Side chains at the interface between a minibinder and RsfS

A tryptophan on a strand of the bacterial ribosomal silencing factor RsfS offers its broad ring to two helices of a 70-residue minibinder.

The target, RsfS: MRPKNLSKHIIKILSEKKAEDILLIDVRRVLSPYISYFVIATATSETHSRALIDEIKQKLKKKGIKTSHIEGYLYGHWILMDYIDVVVHIFLPEERKYYGLEDLWGDMPTYRFS

The starting binder: NSILTGPAVEMFKKMMRIFKDVAEGKAPDAIKAFEAAFEAIMKEPDDPKRTDRLVELTFDVMLAIEKANQ

Structure prediction before any mutation:
């Protein structure tokens, strides 16, 4: 599956499961061919963040797409979910504001959802 | 907090793998400097700013990738 279509599927799942402030960052200018997109979203709780990850993993597995790596799942305040061409970051609100990852990539084309 | 460092460490490692590949052996001093900075951060497990420092370091690696691609 092409990286942009993979990102769209992930964003649809995040939106349906009520993730907030969903952001797509096109990092191809700097990181191609290694990474094409970052997807960043906010979960309302640790339980919600883990549920978002579980739903993405389950639905993409049904499409034959396996997760490469997940980091931070148990604590649930910042979870990194690696699909190689697409890297997903799920934050609780405080951590998203504090670390400001999206500001670091501010020069890249960025698209907001919900 | 060591629990929050996991995603930050993974980001750093991903960016370093990319930088090493893009540099093609032409940036040994930069690689040494980034790795030394990472080791220094990891030696301070009680530093409340460890995750912050890792995020900042990762951004510096991303800038080096951008420069190496010019």
């Amino acid at each position: 599956m092409r990286p942009k279509n993979l990102s769209k599927h992930i964003i649809k799942i995040l939106s349906e499961k009520k993730a907030e402030d969903i952001l797509l960052i096109d990092v191809r200018r700097v990181l191609s061919p290694y990474i094409s997109y970052f997807v960043i979203a906010t979960a309302t709780s640790e339980t919600h963040s883990r549920a978002l990850i579980d739903e993405i993993k389950q639905k993409l597995k049904k499409k034959g797409i396996k997760t490469s790596h997940i980091e931070g799942y148990l604590y649930g305040h910042w979870i990194l979910m690696d699909y190689i061409d697409v890297v997903v970051h799920i934050f609780l609100p405080e951590e998203r504001k504090y670390y400001g990852l999206e500001d670091l990539w501010g020069d890249m084309p960025t698209y907001r959802f919900s | 907090n060591s629990i929050l460092t996991g995603p930050a460490v993974e980001m750093f490692k991903k960016m370093m793998r990319i930088f090493k590949d893009v540099a093609e052996g032409k940036a040994p001093d930069a690689i040494k400097a980034f790795e030394a900075a990472f080791e220094a951060i990891m030696k301070e497990p009680d530093d409340p700013k460890r995750t912050d420092r890792l995020v900042e370091l990762t951004f510096d690696v991303m800038l080096a990738i951008e420069k190496a691609n010019q």

That tryptophan, W78, belongs to a site that includes acidic E71 and D82 and nonpolar V30, L31, L104 and W105. Each variant is compared with the template, the best design so far. Substituted residues are the binder's, and the partners they touch are the target's. All structures and effects come from a predictive model, so real binding may differ.

The first variant is E10T+T51S+I65H+N69F. E10 lies against H69, E71 and L80, T51 against Y99 and I65 against L31, while N69 hydrogen-bonds to the V30 backbone. Computed binding goes down sharply. T10 keeps only L80, and F69 loses steady contact. The binder's H65 now bonds to V30, apparently without making up the loss.

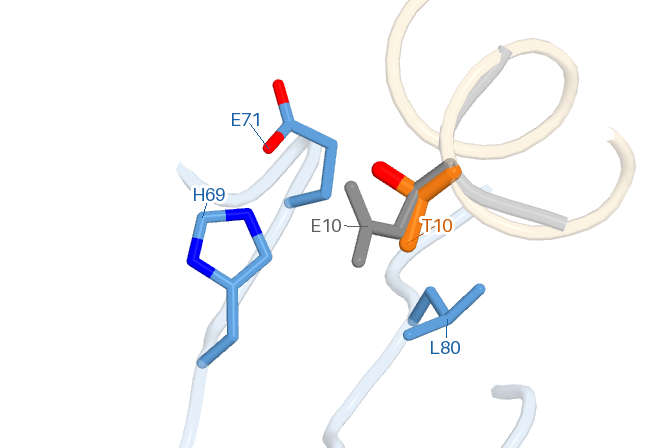
E10T beside target H69, E71 and L80, with the old side chain gray, the new orange and the target blue. The close-ups each come from a single predicted structure, whose polar contacts are dashed; the text follows the consensus of the predictions, so the two can differ.

A8T+E10D+M62L+N69S changes E10 and N69 again, along with A8, on W78, and M62, on V30 and W105. It comes out far behind in the prediction. D10 bonds to H69 but remains near the target's acids, L62 loses V30, and the binder's M11 leaves W78 and L101. Losing N69's bond may hurt both this variant and the previous one.

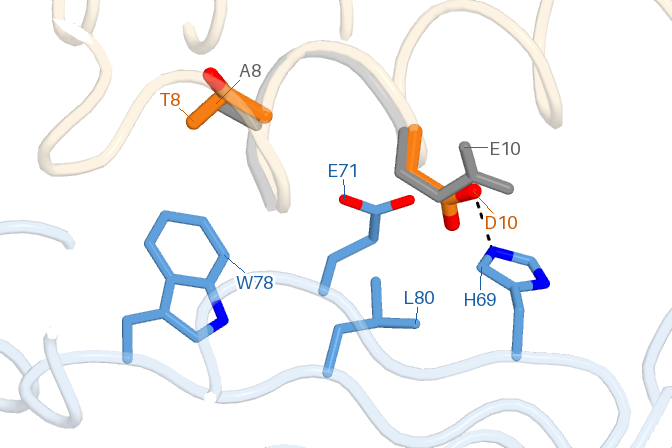
E10D and A8T with target H69, E71, W78 and L80.

In G6N+I18V+D21W+T51W, the original G6 grazes E71, I18 touches Y34 and I35, D21 hydrogen-bonds to Y34, and T51 meets Y99. Computed binding drops steeply. The model cannot place this binder reliably, so crowding by the new tryptophans is only a guess.

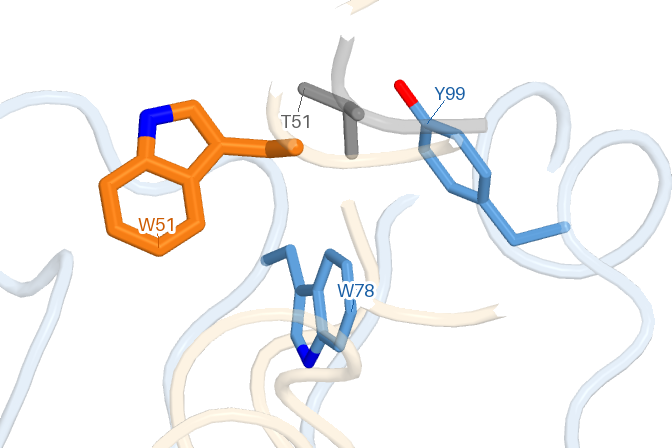
T51W laid onto the template's pose, near target W78 and Y99.

I3G+E10Y replaces I3, resting on Y75, and E10, close to the like charges of E71 and D82. It comes out ahead in the prediction and becomes the template. Y10 keeps H69, E71 and L80 and hydrogen-bonds to D82, while G3 makes only glancing contacts. Trading a repelled acid for a neutral hydrogen-bond donor plausibly helps, though neither substitution is tested alone.

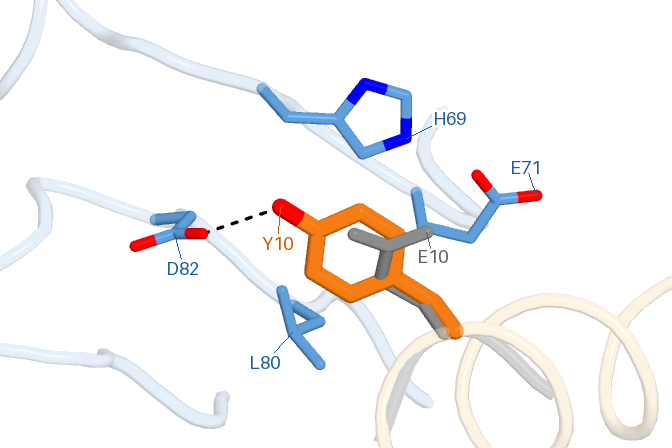
E10Y among target H69, E71, L80 and D82.

G6H+Y10R+M62F+I65A alters that tyrosine, G6 near E71, M62 on W105 and M108, and I65 on L31. Computed binding goes down. R10 forms a salt bridge with D82, and H6 and F62 add contacts, but A65 loses L31 and the binder's L4 leaves Y75, H77 and E95. The lost packing may outweigh the gains.

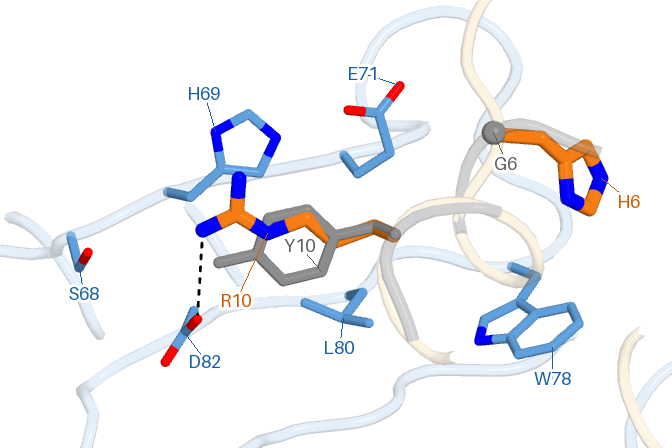
Y10R and G6H near target H69, E71, W78 and D82.

With A8M+E66T, the affected contacts are A8's with W78 and E66's with V30. The variant falls behind in the prediction. Both new residues keep those partners, but the binder's V55 loses W78, perhaps because methionine needs more room at the ring.

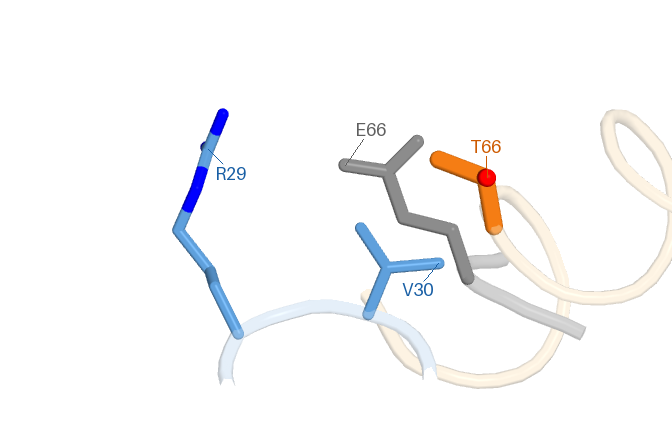
E66T beside target R29 and V30.

G6R+F59I replaces the glycine skimming E71 and the phenylalanine lying on L104 and W105. Computed binding holds about level, and the template stays. R6 makes a salt bridge with E71 while I59 loses W105, so a gain and a loss may cancel.

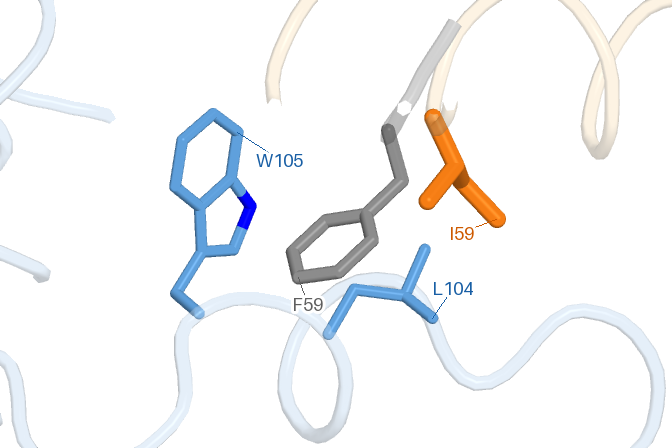
F59I with target L104 and W105.

P7V+A8W changes neighbors that both touch W78, with P7 also meeting E71 and G72. The prediction puts it far behind. V7 reaches L80 and W8 reaches Y99, but the binder's M15 loses L31 and its T51 loses Y99. Added bulk may shift how the helices sit.

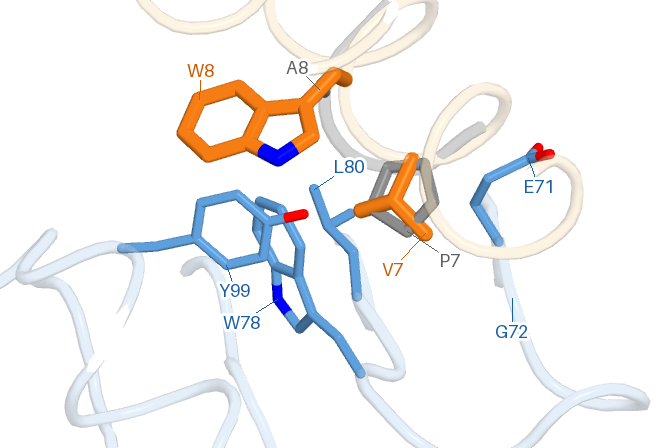
P7V and A8W around target E71, W78, L80 and Y99.

N1Y+G6N+P7Y+D21M involves N1 and D21, hydrogen-bonded to Y75 and Y34 respectively, plus G6 and P7 beside E71. Computed binding goes far down. Both bonds vanish, Y7 retains only W78, and the binder's A8 comes off that ring. Lost bonds and disturbed packing could each contribute.

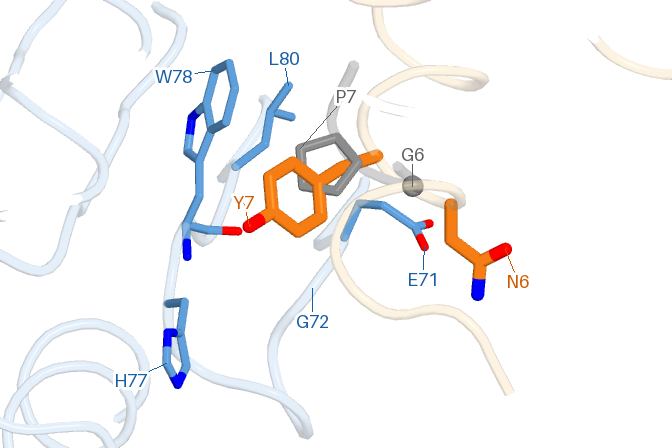
P7Y and G6N near target E71, G72 and W78.

In V22L+E66Q, the valine starts on Y34 and the glutamate on V30. The prediction is about even, leaving the template in place. L22 keeps Y34, and Q66 touches both V30 and W105, suggesting that these positions accept similar side chains.

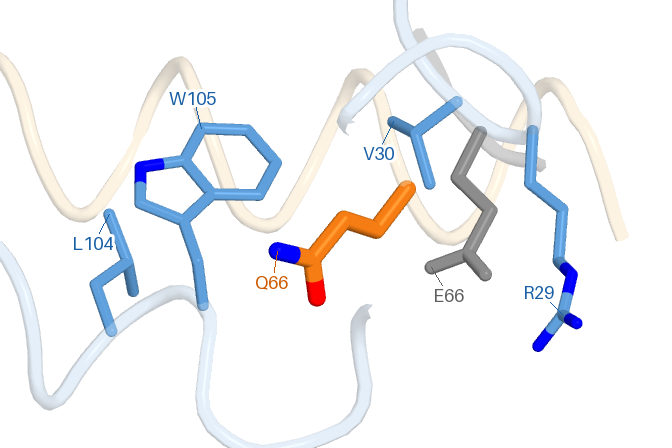
E66Q with target R29, V30, L104 and W105.

T51I+I65M exchanges the residues against Y99 and L31, respectively. Computed binding is essentially unchanged, and neither substitution is kept. Both contacts persist, probably because the nonpolar replacements can do the same packing.

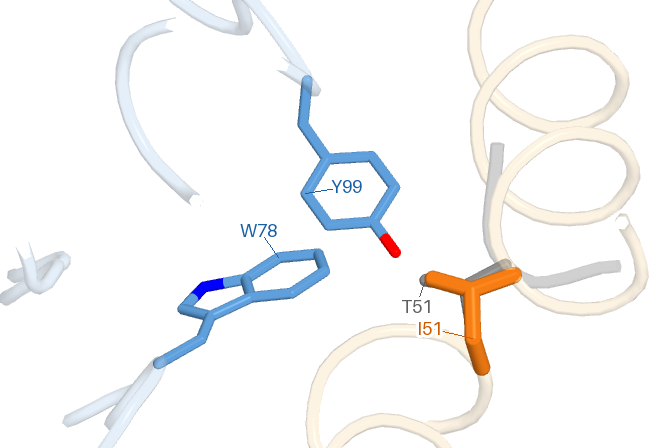
T51I beside target W78 and Y99.

F59Y+I65L revisits F59, on L104 and W105, and I65, on L31. It roughly ties in the prediction and is not carried forward. Y59 retains only L104, and L65 just brushes V30 and L31, so somewhat looser packing seems tolerable here.

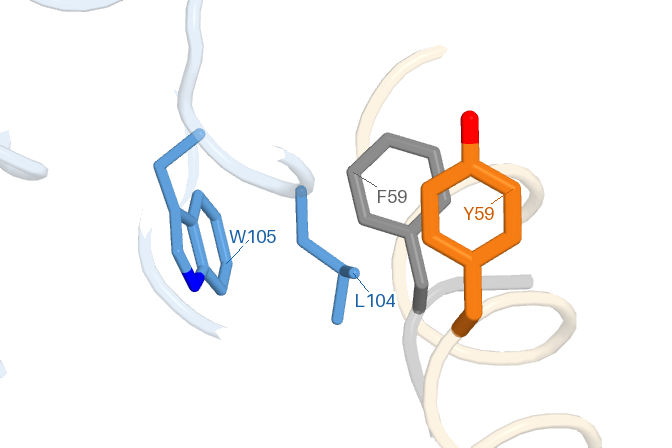
F59Y near target L104 and W105.

G3Q+G6H+A8R+V55Y replaces two glycines that only graze the target, along with A8 and V55, both on W78. Computed binding goes down a long way. R8 stays on W78 and H6 joins it, while Y55 moves to L104 and Q3 finds no steady partner. Crowding around the tryptophan is a plausible cause.

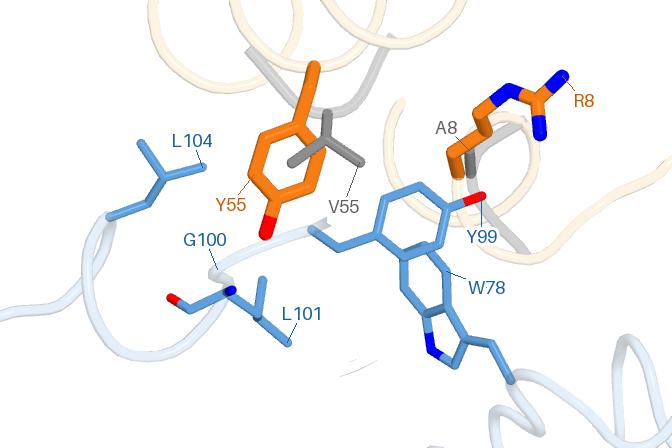
V55Y and A8R around target W78, Y99 and L104.

L4S+F59H changes L4, which touches Y75, H77, E95 and Y99, and F59, on L104 and W105. Computed binding goes up, and both substitutions enter the template. S4 settles against W78, while H59 gives up W105 but hydrogen-bonds to the L104 backbone. Either the smaller residue's fit or the new bond could be responsible.

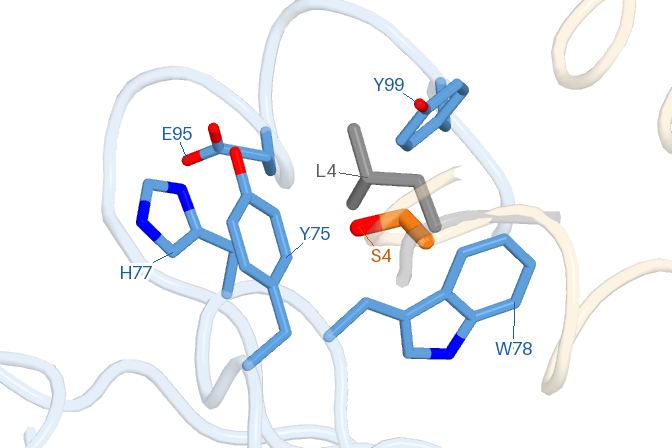
L4S among target Y75, H77, W78, E95 and Y99.

P7N+D52K+H59F+M62F replaces P7 on E71, G72 and W78, D52 on Y98, H59 on L104, and M62 on V30 and W105. It comes out ahead in the prediction and takes over as template. N7 hydrogen-bonds to the backbones of E71 and W78, and K52 to that of Y98. F59 trades its backbone bond for W105, and F62 spreads across V27, V30, L31, W105 and M108. New bonds and broader nonpolar packing probably share the credit, although M62F also appeared in a losing variant.

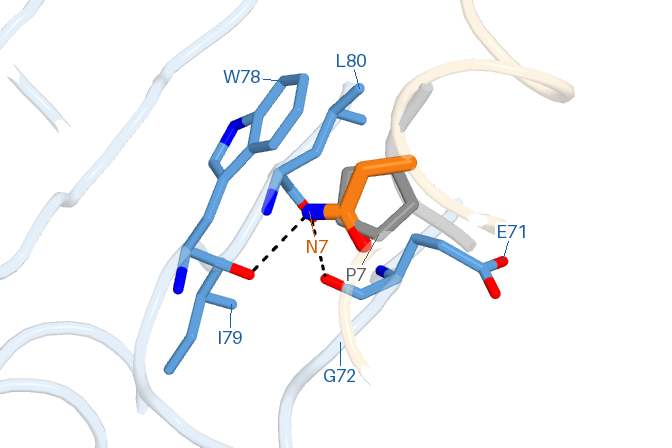
P7N with target E71, G72, W78, I79 and L80.

In G6Q+E66R, G6 again skims E71, while E66 touches V30 and now forms a salt bridge with R29. Computed binding scarcely moves, so the template stands. Q6 rests on E71, and R66 keeps V30 without the bridge, which may be dispensable or offset by the new contact.

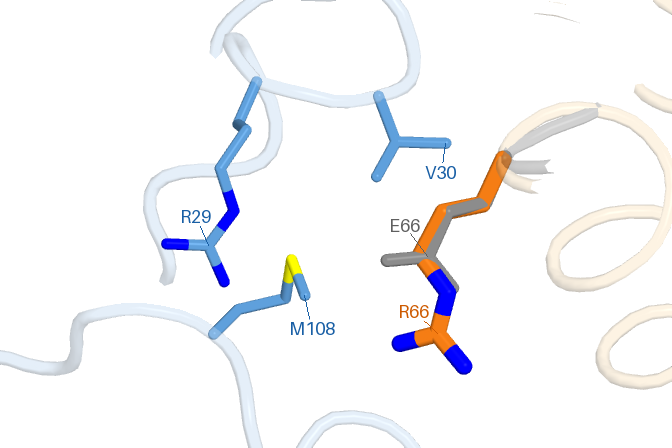
E66R near target R29, V30 and M108.

F59D+I65N substitutes F59, against L104 and W105, and I65, against V30 and L31. It comes out behind in the prediction. D59 loses W105 and N65 loses V30, and these small polar groups probably suit the greasy surface poorly.

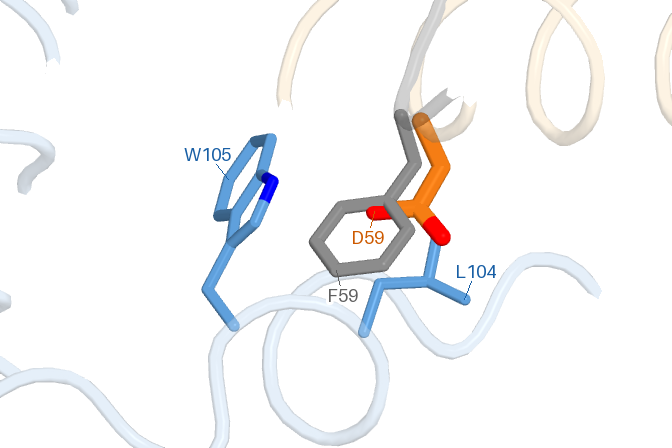
F59D beside target L104 and W105.

The best design carries I3G+L4S+P7N+E10Y+D52K+M62F, with position 59 back at phenylalanine, and is far ahead of the start in the prediction.

Its sequence: NSGSTGNAVYMFKKMMRIFKDVAEGKAPDAIKAFEAAFEAIMKEPDDPKRTKRLVELTFDVFLAIEKANQ

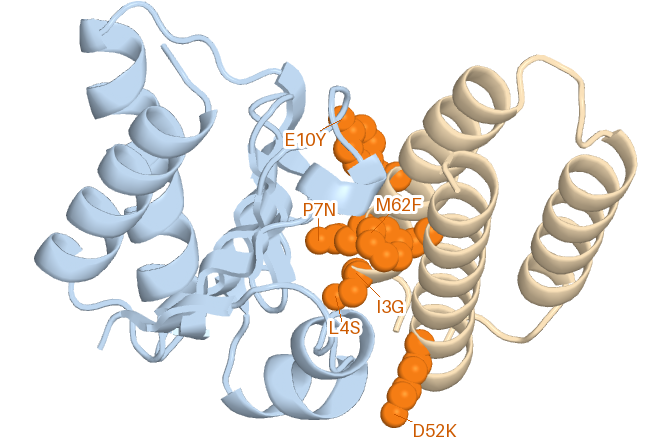
The final complex, with the target pale blue, the binder pale orange and side chains that differ from the start as orange spheres.

On the binder's first helix, the predictions favor compact residues around target W78: serine at 4, a backbone-bonding asparagine at 7 and alanine at 8, with M11 packing alongside. They favor tyrosine at 10 and lysine at 14 facing target D82, and I18 and D21 against target Y34. On the third helix, they favor lysine at 52 reaching the target's Y98 backbone, valine at 55, and phenylalanine at 62 covering the patch around target V30 and W105. Position 59 accepts a ring or isoleucine, and 65 suits a sizable nonpolar side chain.

The predictions argue against enlarging A8, placing an acid at 10 or 59, making 65 small or polar, and giving up the hydrogen bonds of D21 or N69. Because substitutions always come in groups here, each of these preferences is an inference.